# Fitting a minibinder to a Blattodea kinase domain

A tryptophan, flanked by leucines and a phenylalanine, marked one end of the binding site on this target, a deoxynucleoside kinase domain-containing protein from Blattodea. Arginines lay at the other end. A 77-residue minibinder met this surface mainly through its second and third helices.

Target sequence: MESHIKSIQEDAIVKPFRVSVEGNIGAGKSTFIKHFCTFPDVDIHMEPVSEWCSLRGHNLLELLYKDLNRWNFMFQNYVQLSRLKTQMHKTKRRVLMFERSLQNNRFCFVEMSHNNGQLLDVEYVVLCKLYDWIEQNFDIHLDLIVYLRSSPEVCYERIQRRRRPEEITMSLSYLKELHESYEEWLLQAQTPAPVLVIDANKELDEVRQLCFQNQSYILGHSNMHLNPVMQSQLKKM

Starting binder: MSAEEFFDEFFEFLRKEFSEKGNPSGLKFLLEYFELLLLAFSKSSSSKYSEDERKEQFRILADIFEEIVKELRELQR

In silico complex, binder last:
Amino acid sequence: MESHIKSIQEDAIVKPFRVSVEGNIGAGKSTFIKHFCTFPDVDIHMEPVSEWCSLRGHNLLELLYKDLNRWNFMFQNYVQLSRLKTQMHKTKRRVLMFERSLQNNRFCFVEMSHNNGQLLDVEYVVLCKLYDWIEQNFDIHLDLIVYLRSSPEVCYERIQRRRRPEEITMSLSYLKELHESYEEWLLQAQTPAPVLVIDANKELDEVRQLCFQNQSYILGHSNMHLNPVMQSQLKKM
Amino acid sequence: MSAEEFFDEFFEFLRKEFSEKGNPSGLKFLLEYFELLLLAFSKSSSSKYSEDERKEQFRILADIFEEIVKELRELQR
Repeated sequence: MESHIKSIQEDAIVKPFRVSVEGNIGAGKSTFIKHFCTFPDVDIHMEPVSEWCSLRGHNLLELLYKDLNRWNFMFQNYVQLSRLKTQMHKTKRRVLMFERSLQNNRFCFVEMSHNNGQLLDVEYVVLCKLYDWIEQNFDIHLDLIVYLRSSPEVCYERIQRRRRPEEITMSLSYLKELHESYEEWLLQAQTPAPVLVIDANKELDEVRQLCFQNQSYILGHSNMHLNPVMQSQLKKM
Repeated sequence: MSAEEFFDEFFEFLRKEFSEKGNPSGLKFLLEYFELLLLAFSKSSSSKYSEDERKEQFRILADIFEEIVKELRELQR
């Protein structure tokens, strides 16, 4: 008994429960994730925008916003790597929660960019090749996807209200395209994990209350069940 | 830097990193990926952009790819 317990403890590299928070620009992902910053067993990670702004002296995000078609291919190659680093982050905490997954990059942004003519066919193949190789060689498993589902109009209003410099040129048309990409990926396609859909059109206080009501499920507590009303918000794999 | 000069320097870098440190399957992937990346760059840059714009894009592409190689190697150990 005692030596078996020691062997199990020494050999068990416990992987964290991995939760990605997905949604359109302005859907409230940062606010949602920051709710968990005081939880001692949750390791949260926002999008690493500072890394995208300073790759060997290049501000890739600034370049992208100035000319999407010129820089999208290069930006997406780097972002796939950047998200992999976050998603593979080693932590002693039970839960790893992060703003957007590598799967988001592949199935939402890369797919949308290709469909919109913002990536050549050969550029799309290169990006897919990198993703496929990563998937074959790294454990990028997700345990849960939280989809903060907002209409593009609500997202647009929130972006205009917060006035971030990099979002000044964001058009409602782009937000509509990105919304449709999330709807297709998370609601219509087979997904890499269960998807908990949260109505993020509501006011922030209501969204925080939905977060609180679903907290045990979001954090992977195995003894918790969603009540019947909340089960209708869960899209199973 | 020309595309050919970038190729030569990059292939030499890859040979040193992987032949001396021993990950043949990773090296094969990186070479195949690199060939596709240069094909994509050639098609995207040659028809729309001035020579100076292409040089800027090429330099940034080279920096991104070097970072990809570095980070993938570190993630594999």

All structures and binding outcomes here were predictions, with no experimental measurement behind them. Each trial added mutations to the best design so far, called the reference.

## Trial 1: I60H

With the reference as the baseline, I60H lowered predicted affinity. On the binder's third helix, I60 had rested against target H58 and W71. The variant could not be placed reliably, but the more polar histidine may have suited that aromatic surface less well.

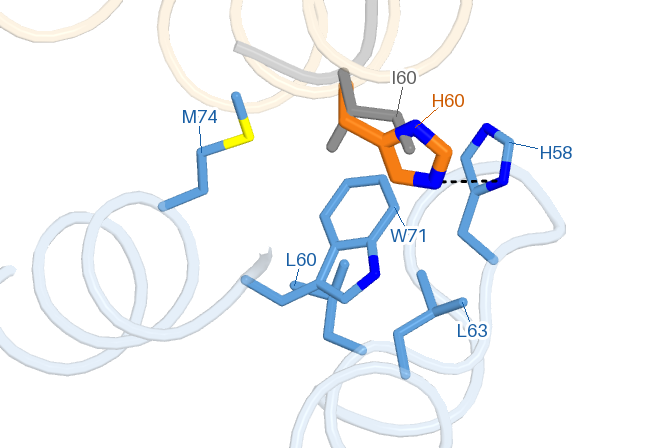
I60H near target H58, W71 and M74, with the old side chain gray, the new one orange and target residues blue. Each close-up shows one of several predicted models, with close polar atoms joined by dashes; the description keeps to bonds found in a majority of the models.

## Trial 2: L75Y

With L75Y included, the binder was expected to underperform the reference. Binder L75, late in helix 3, had touched target L84 and F138. No dependable pose emerged, so a poor fit for tyrosine's larger, hydroxyl-bearing ring remained a guess.

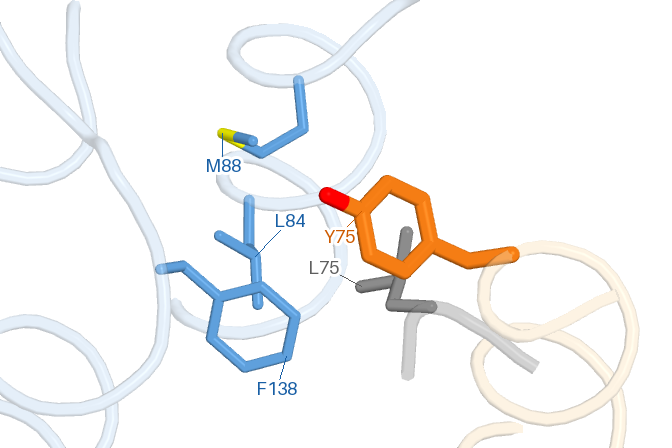
L75Y beside target L84, M88 and F138.

## Trial 3: I64F and L75I

Per the model, I64F with L75I probably impaired recognition. Binder I64, midway along helix 3, had nestled among target L55, L60, M74 and Y78. Both replacements stayed hydrophobic, suggesting that shape mattered, but the pose was uncertain and neither could be blamed alone.

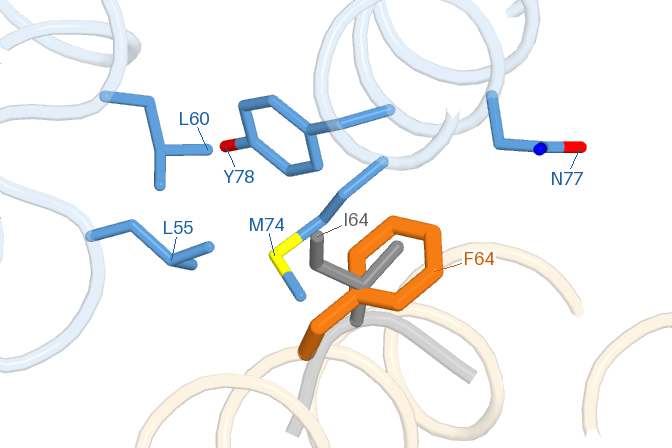
I64F among target L55, L60, M74 and Y78.

## Trial 4: Y33N and L75W

Carrying Y33N and L75W, the binder formed a weaker predicted interaction. On helix 2, Y33 had hydrogen-bonded to target N77 and leaned on target V126 and L130. Asparagine might have fallen short of these, or tryptophan might have crowded target L84 and F138; no trustworthy pose settled the matter.

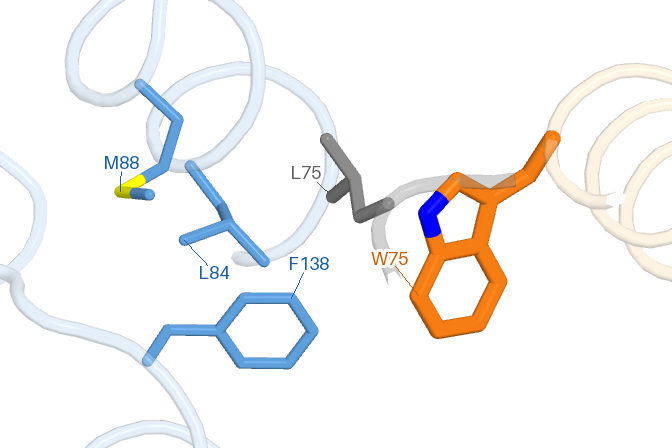
L75W near target L84, M88 and F138, with the variant superimposed on the earlier design's pose.

## Trial 5: F29I and L72M

In the F29I and L72M variant, the modelled interaction was weakened. Binder F29, on helix 2, had covered target K129, L130 and W133, while binder L72, on helix 3, met target L81, W133 and F138. Either mutation could have disturbed packing around the tryptophan, though the new arrangement was unresolved.

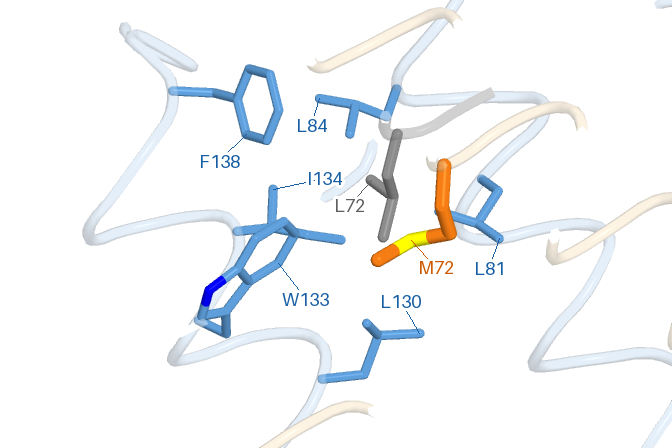
L72M near target L81, W133 and F138.

## Trial 6: I68T and L72R

Against the reference, I68T with L72R sharply lowered predicted affinity. Binder I68, on helix 3, had contacted target N77 and L81. No reliable pose was obtained, but placing a hydroxyl and a charge against largely hydrophobic surface was plausibly costly. The starting design remained the reference.

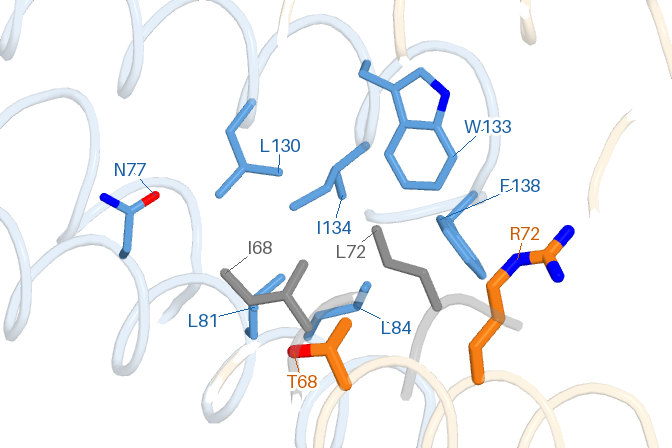
I68T and L72R near target N77, L81, W133 and F138.

## Trial 7: I64L

With I64L included, the binder was predicted to outbind the reference by a wide margin. Leucine kept target L55, M74 and Y78 as partners and exchanged target L60 for N77. That modest shift hardly explained so large a gain. Leucine branches farther from the backbone and favors helices more than isoleucine, which may have improved the fit. I64L was carried forward.

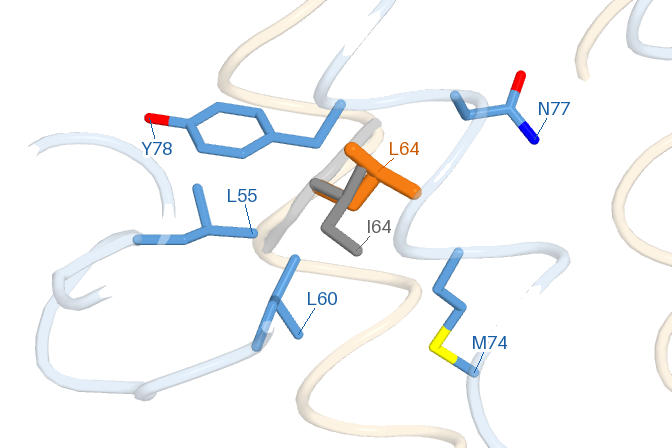
I64L among target L55, L60, M74, N77 and Y78.

## Trial 8: G26L and E53Q

Per the model, G26L with E53Q probably enhanced recognition. On helix 2, binder G26 had only grazed target W133, whereas leucine lay against it. On helix 3, binder Q53 retained the backbone hydrogen bond to target R70 and packed against that residue. Binder D63 also gained a salt bridge to target R56. Added burial may have helped, though neither mutation was isolated. Both joined the reference.

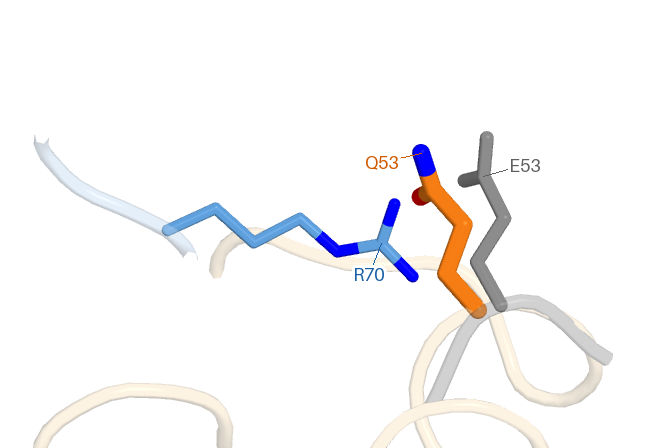
E53Q beside target R70.

## Trial 9: L64V and L72W

Carrying L64V and L72W, the binder formed a much weaker predicted interaction. Valine regained target L60, and tryptophan reached beyond target W133 and F138 to L81, L84, L130 and I134. Yet contacts shifted elsewhere, with binder F41 leaving target M74 and binder E56 leaving target W71. The bulky ring may have displaced the binder, or valine may have undone leucine's advantage. Both were discarded.

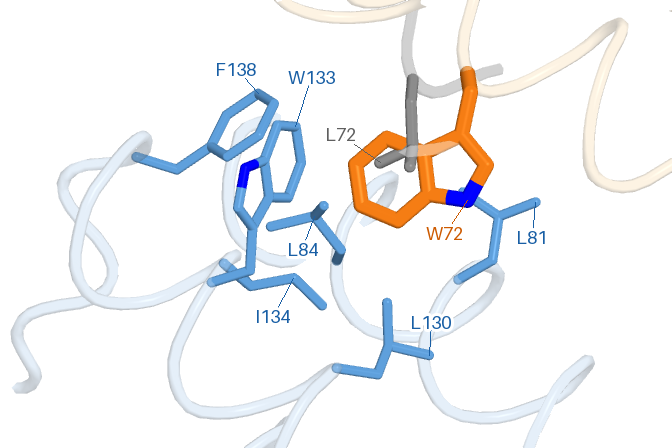
L72W among target L81, L84, L130, W133 and F138.

## Trial 10: Q57M

In the Q57M variant, the predicted interaction was essentially preserved. Binder Q57, on helix 3, had touched target R70, W71 and M74; methionine kept R70 and W71. Small gains and losses elsewhere, including loss of binder D63's salt bridge, may have balanced out. The reference stood.

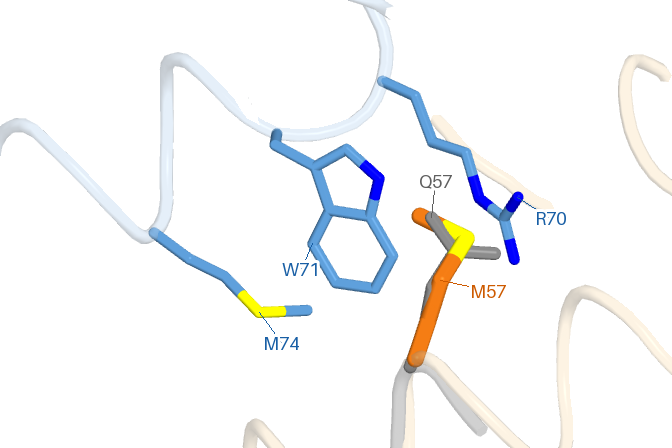
Q57M near target R70, W71 and M74.

## Trial 11: S44R and Q76M

Relative to the reference, S44R with Q76M raised predicted affinity. Binder S44, on helix 2, had hydrogen-bonded to target E123. The longer, positive arginine formed a salt bridge there, hydrogen-bonded to the backbone of target N69, and lay along target N69 and L120. At the end of helix 3, binder M76 added target W133 to glutamine's contact with target F138. Either mutation could have contributed, and both were kept.

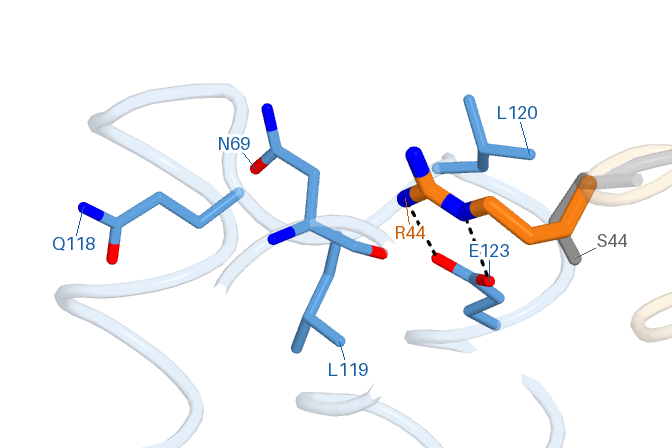
S44R near target N69, L120 and E123.

## Trial 12: I68M

With I68M included, the binder was expected to track the reference closely. Binder I68 now only brushed target N77 and L81, while the longer methionine settled against target L81 and L130. That extra packing brought no clear benefit and was not adopted.

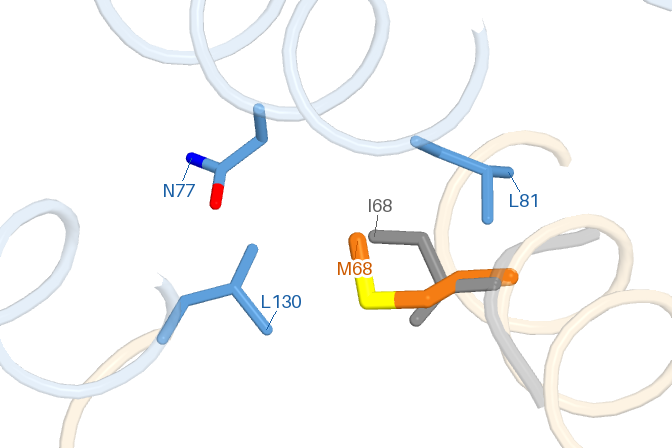
I68M near target N77, L81 and L130.

## Trial 13: F41M and E71Q

Per the model, F41M with E71Q probably left recognition intact. Methionine on helix 2 touched target M74, as phenylalanine had. On helix 3, binder Q71 still lay against target L81 and K85 but lost the salt bridge to K85, suggesting that this charge pair was dispensable. Neither mutation was retained.

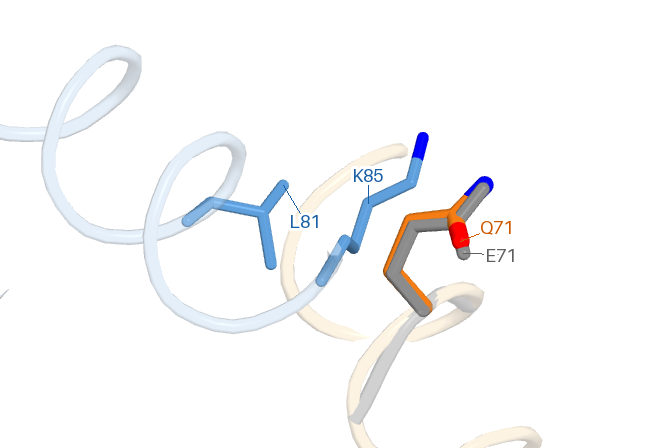
E71Q beside target L81 and K85.

## Trial 14: L37M and I68M

Carrying L37M and I68M, the binder roughly matched the reference in predicted strength. On helix 2, binder M37 kept leucine's contact with target F73 but lost target V126, which binder Y33 and L36 engaged in new ways, perhaps compensating. Binder M68 again reached target L81 and L130. The reference was unchanged.

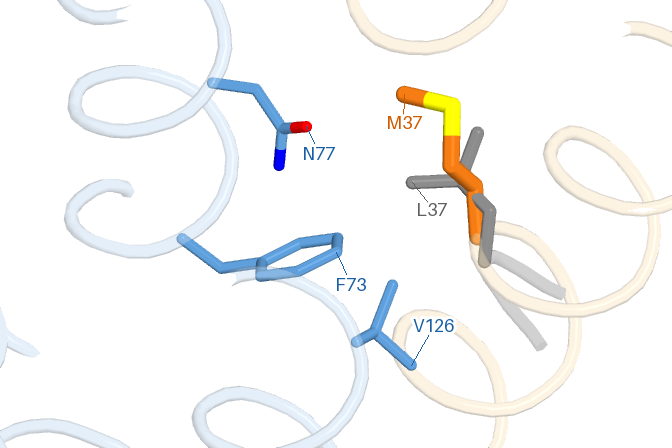
L37M near target F73, N77 and V126.

## Trial 15: Q57M

Tested on the updated reference, Q57M again preserved the modelled interaction. Both glutamine and methionine lay against target R70 and W71, so side-chain length seemed to matter more than polarity here. Glutamine stayed.

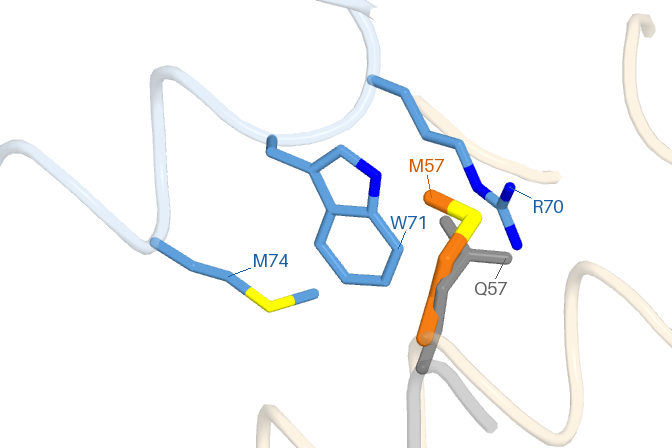
Q57M beside target R70, W71 and M74.

## Trial 16: Q57M and K70E

Together, Q57M and K70E kept predicted affinity at baseline. Methionine retained target R70 and W71. Binder K70, on helix 3, had no consistent partner, whereas glutamate formed a salt bridge to target R56. Binder D63, E66 and E67 already paired with that arginine, so another acid perhaps added little. Neither mutation was kept.

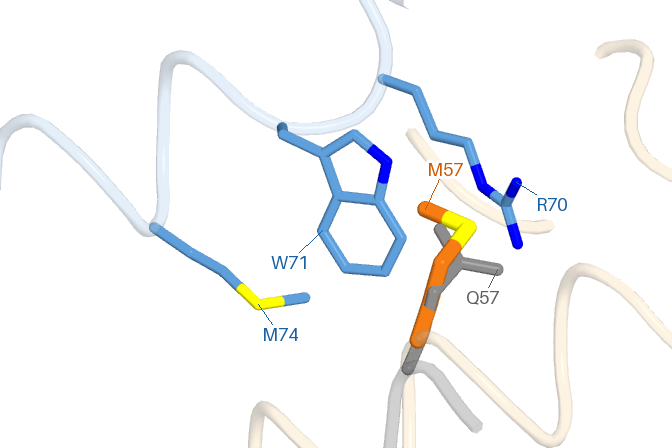
Q57M near target R70, W71 and M74.

## What the target wanted

The best design came from trial 11 and carried G26L, S44R, E53Q, I64L and Q76M. It had a confidently modelled interface and far stronger predicted binding than the start.

Final binder: MSAEEFFDEFFEFLRKEFSEKGNPSLLKFLLEYFELLLLAFSKRSSSKYSEDQRKEQFRILADLFEEIVKELRELMR

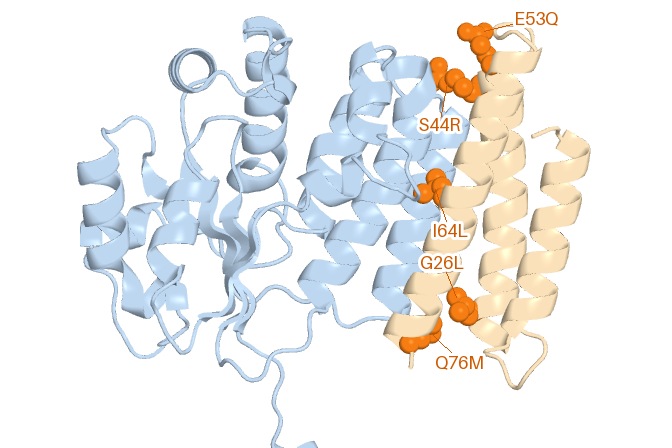
The final complex, with the target pale blue, the binder pale orange and side chains differing from the start as orange spheres.

The predictions most clearly favored leucine at binder position 64, against target L55, M74 and Y78. They also favored hydrophobic cover around target W133 and F138, supplied by binder L26, F29, L72, L75 and M76. Binder I60 suited target H58 and W71, while binder Y33 combined packing with a hydrogen bond to target N77.

Around this core, the favored design paired binder R44 with target E123 and acidic side chains with target R56 and R70. Binder positions 37, 41, 57 and 68 tolerated methionine without benefit.

The predictions argued against histidine at binder position 60 and tyrosine at 75. Less certainly, because the mutations came in pairs, they discouraged phenylalanine or valine at 64, polar residues at 68, shortening F29 or Y33, and replacing leucine at 72 or 75, especially with charge or bulk at 72.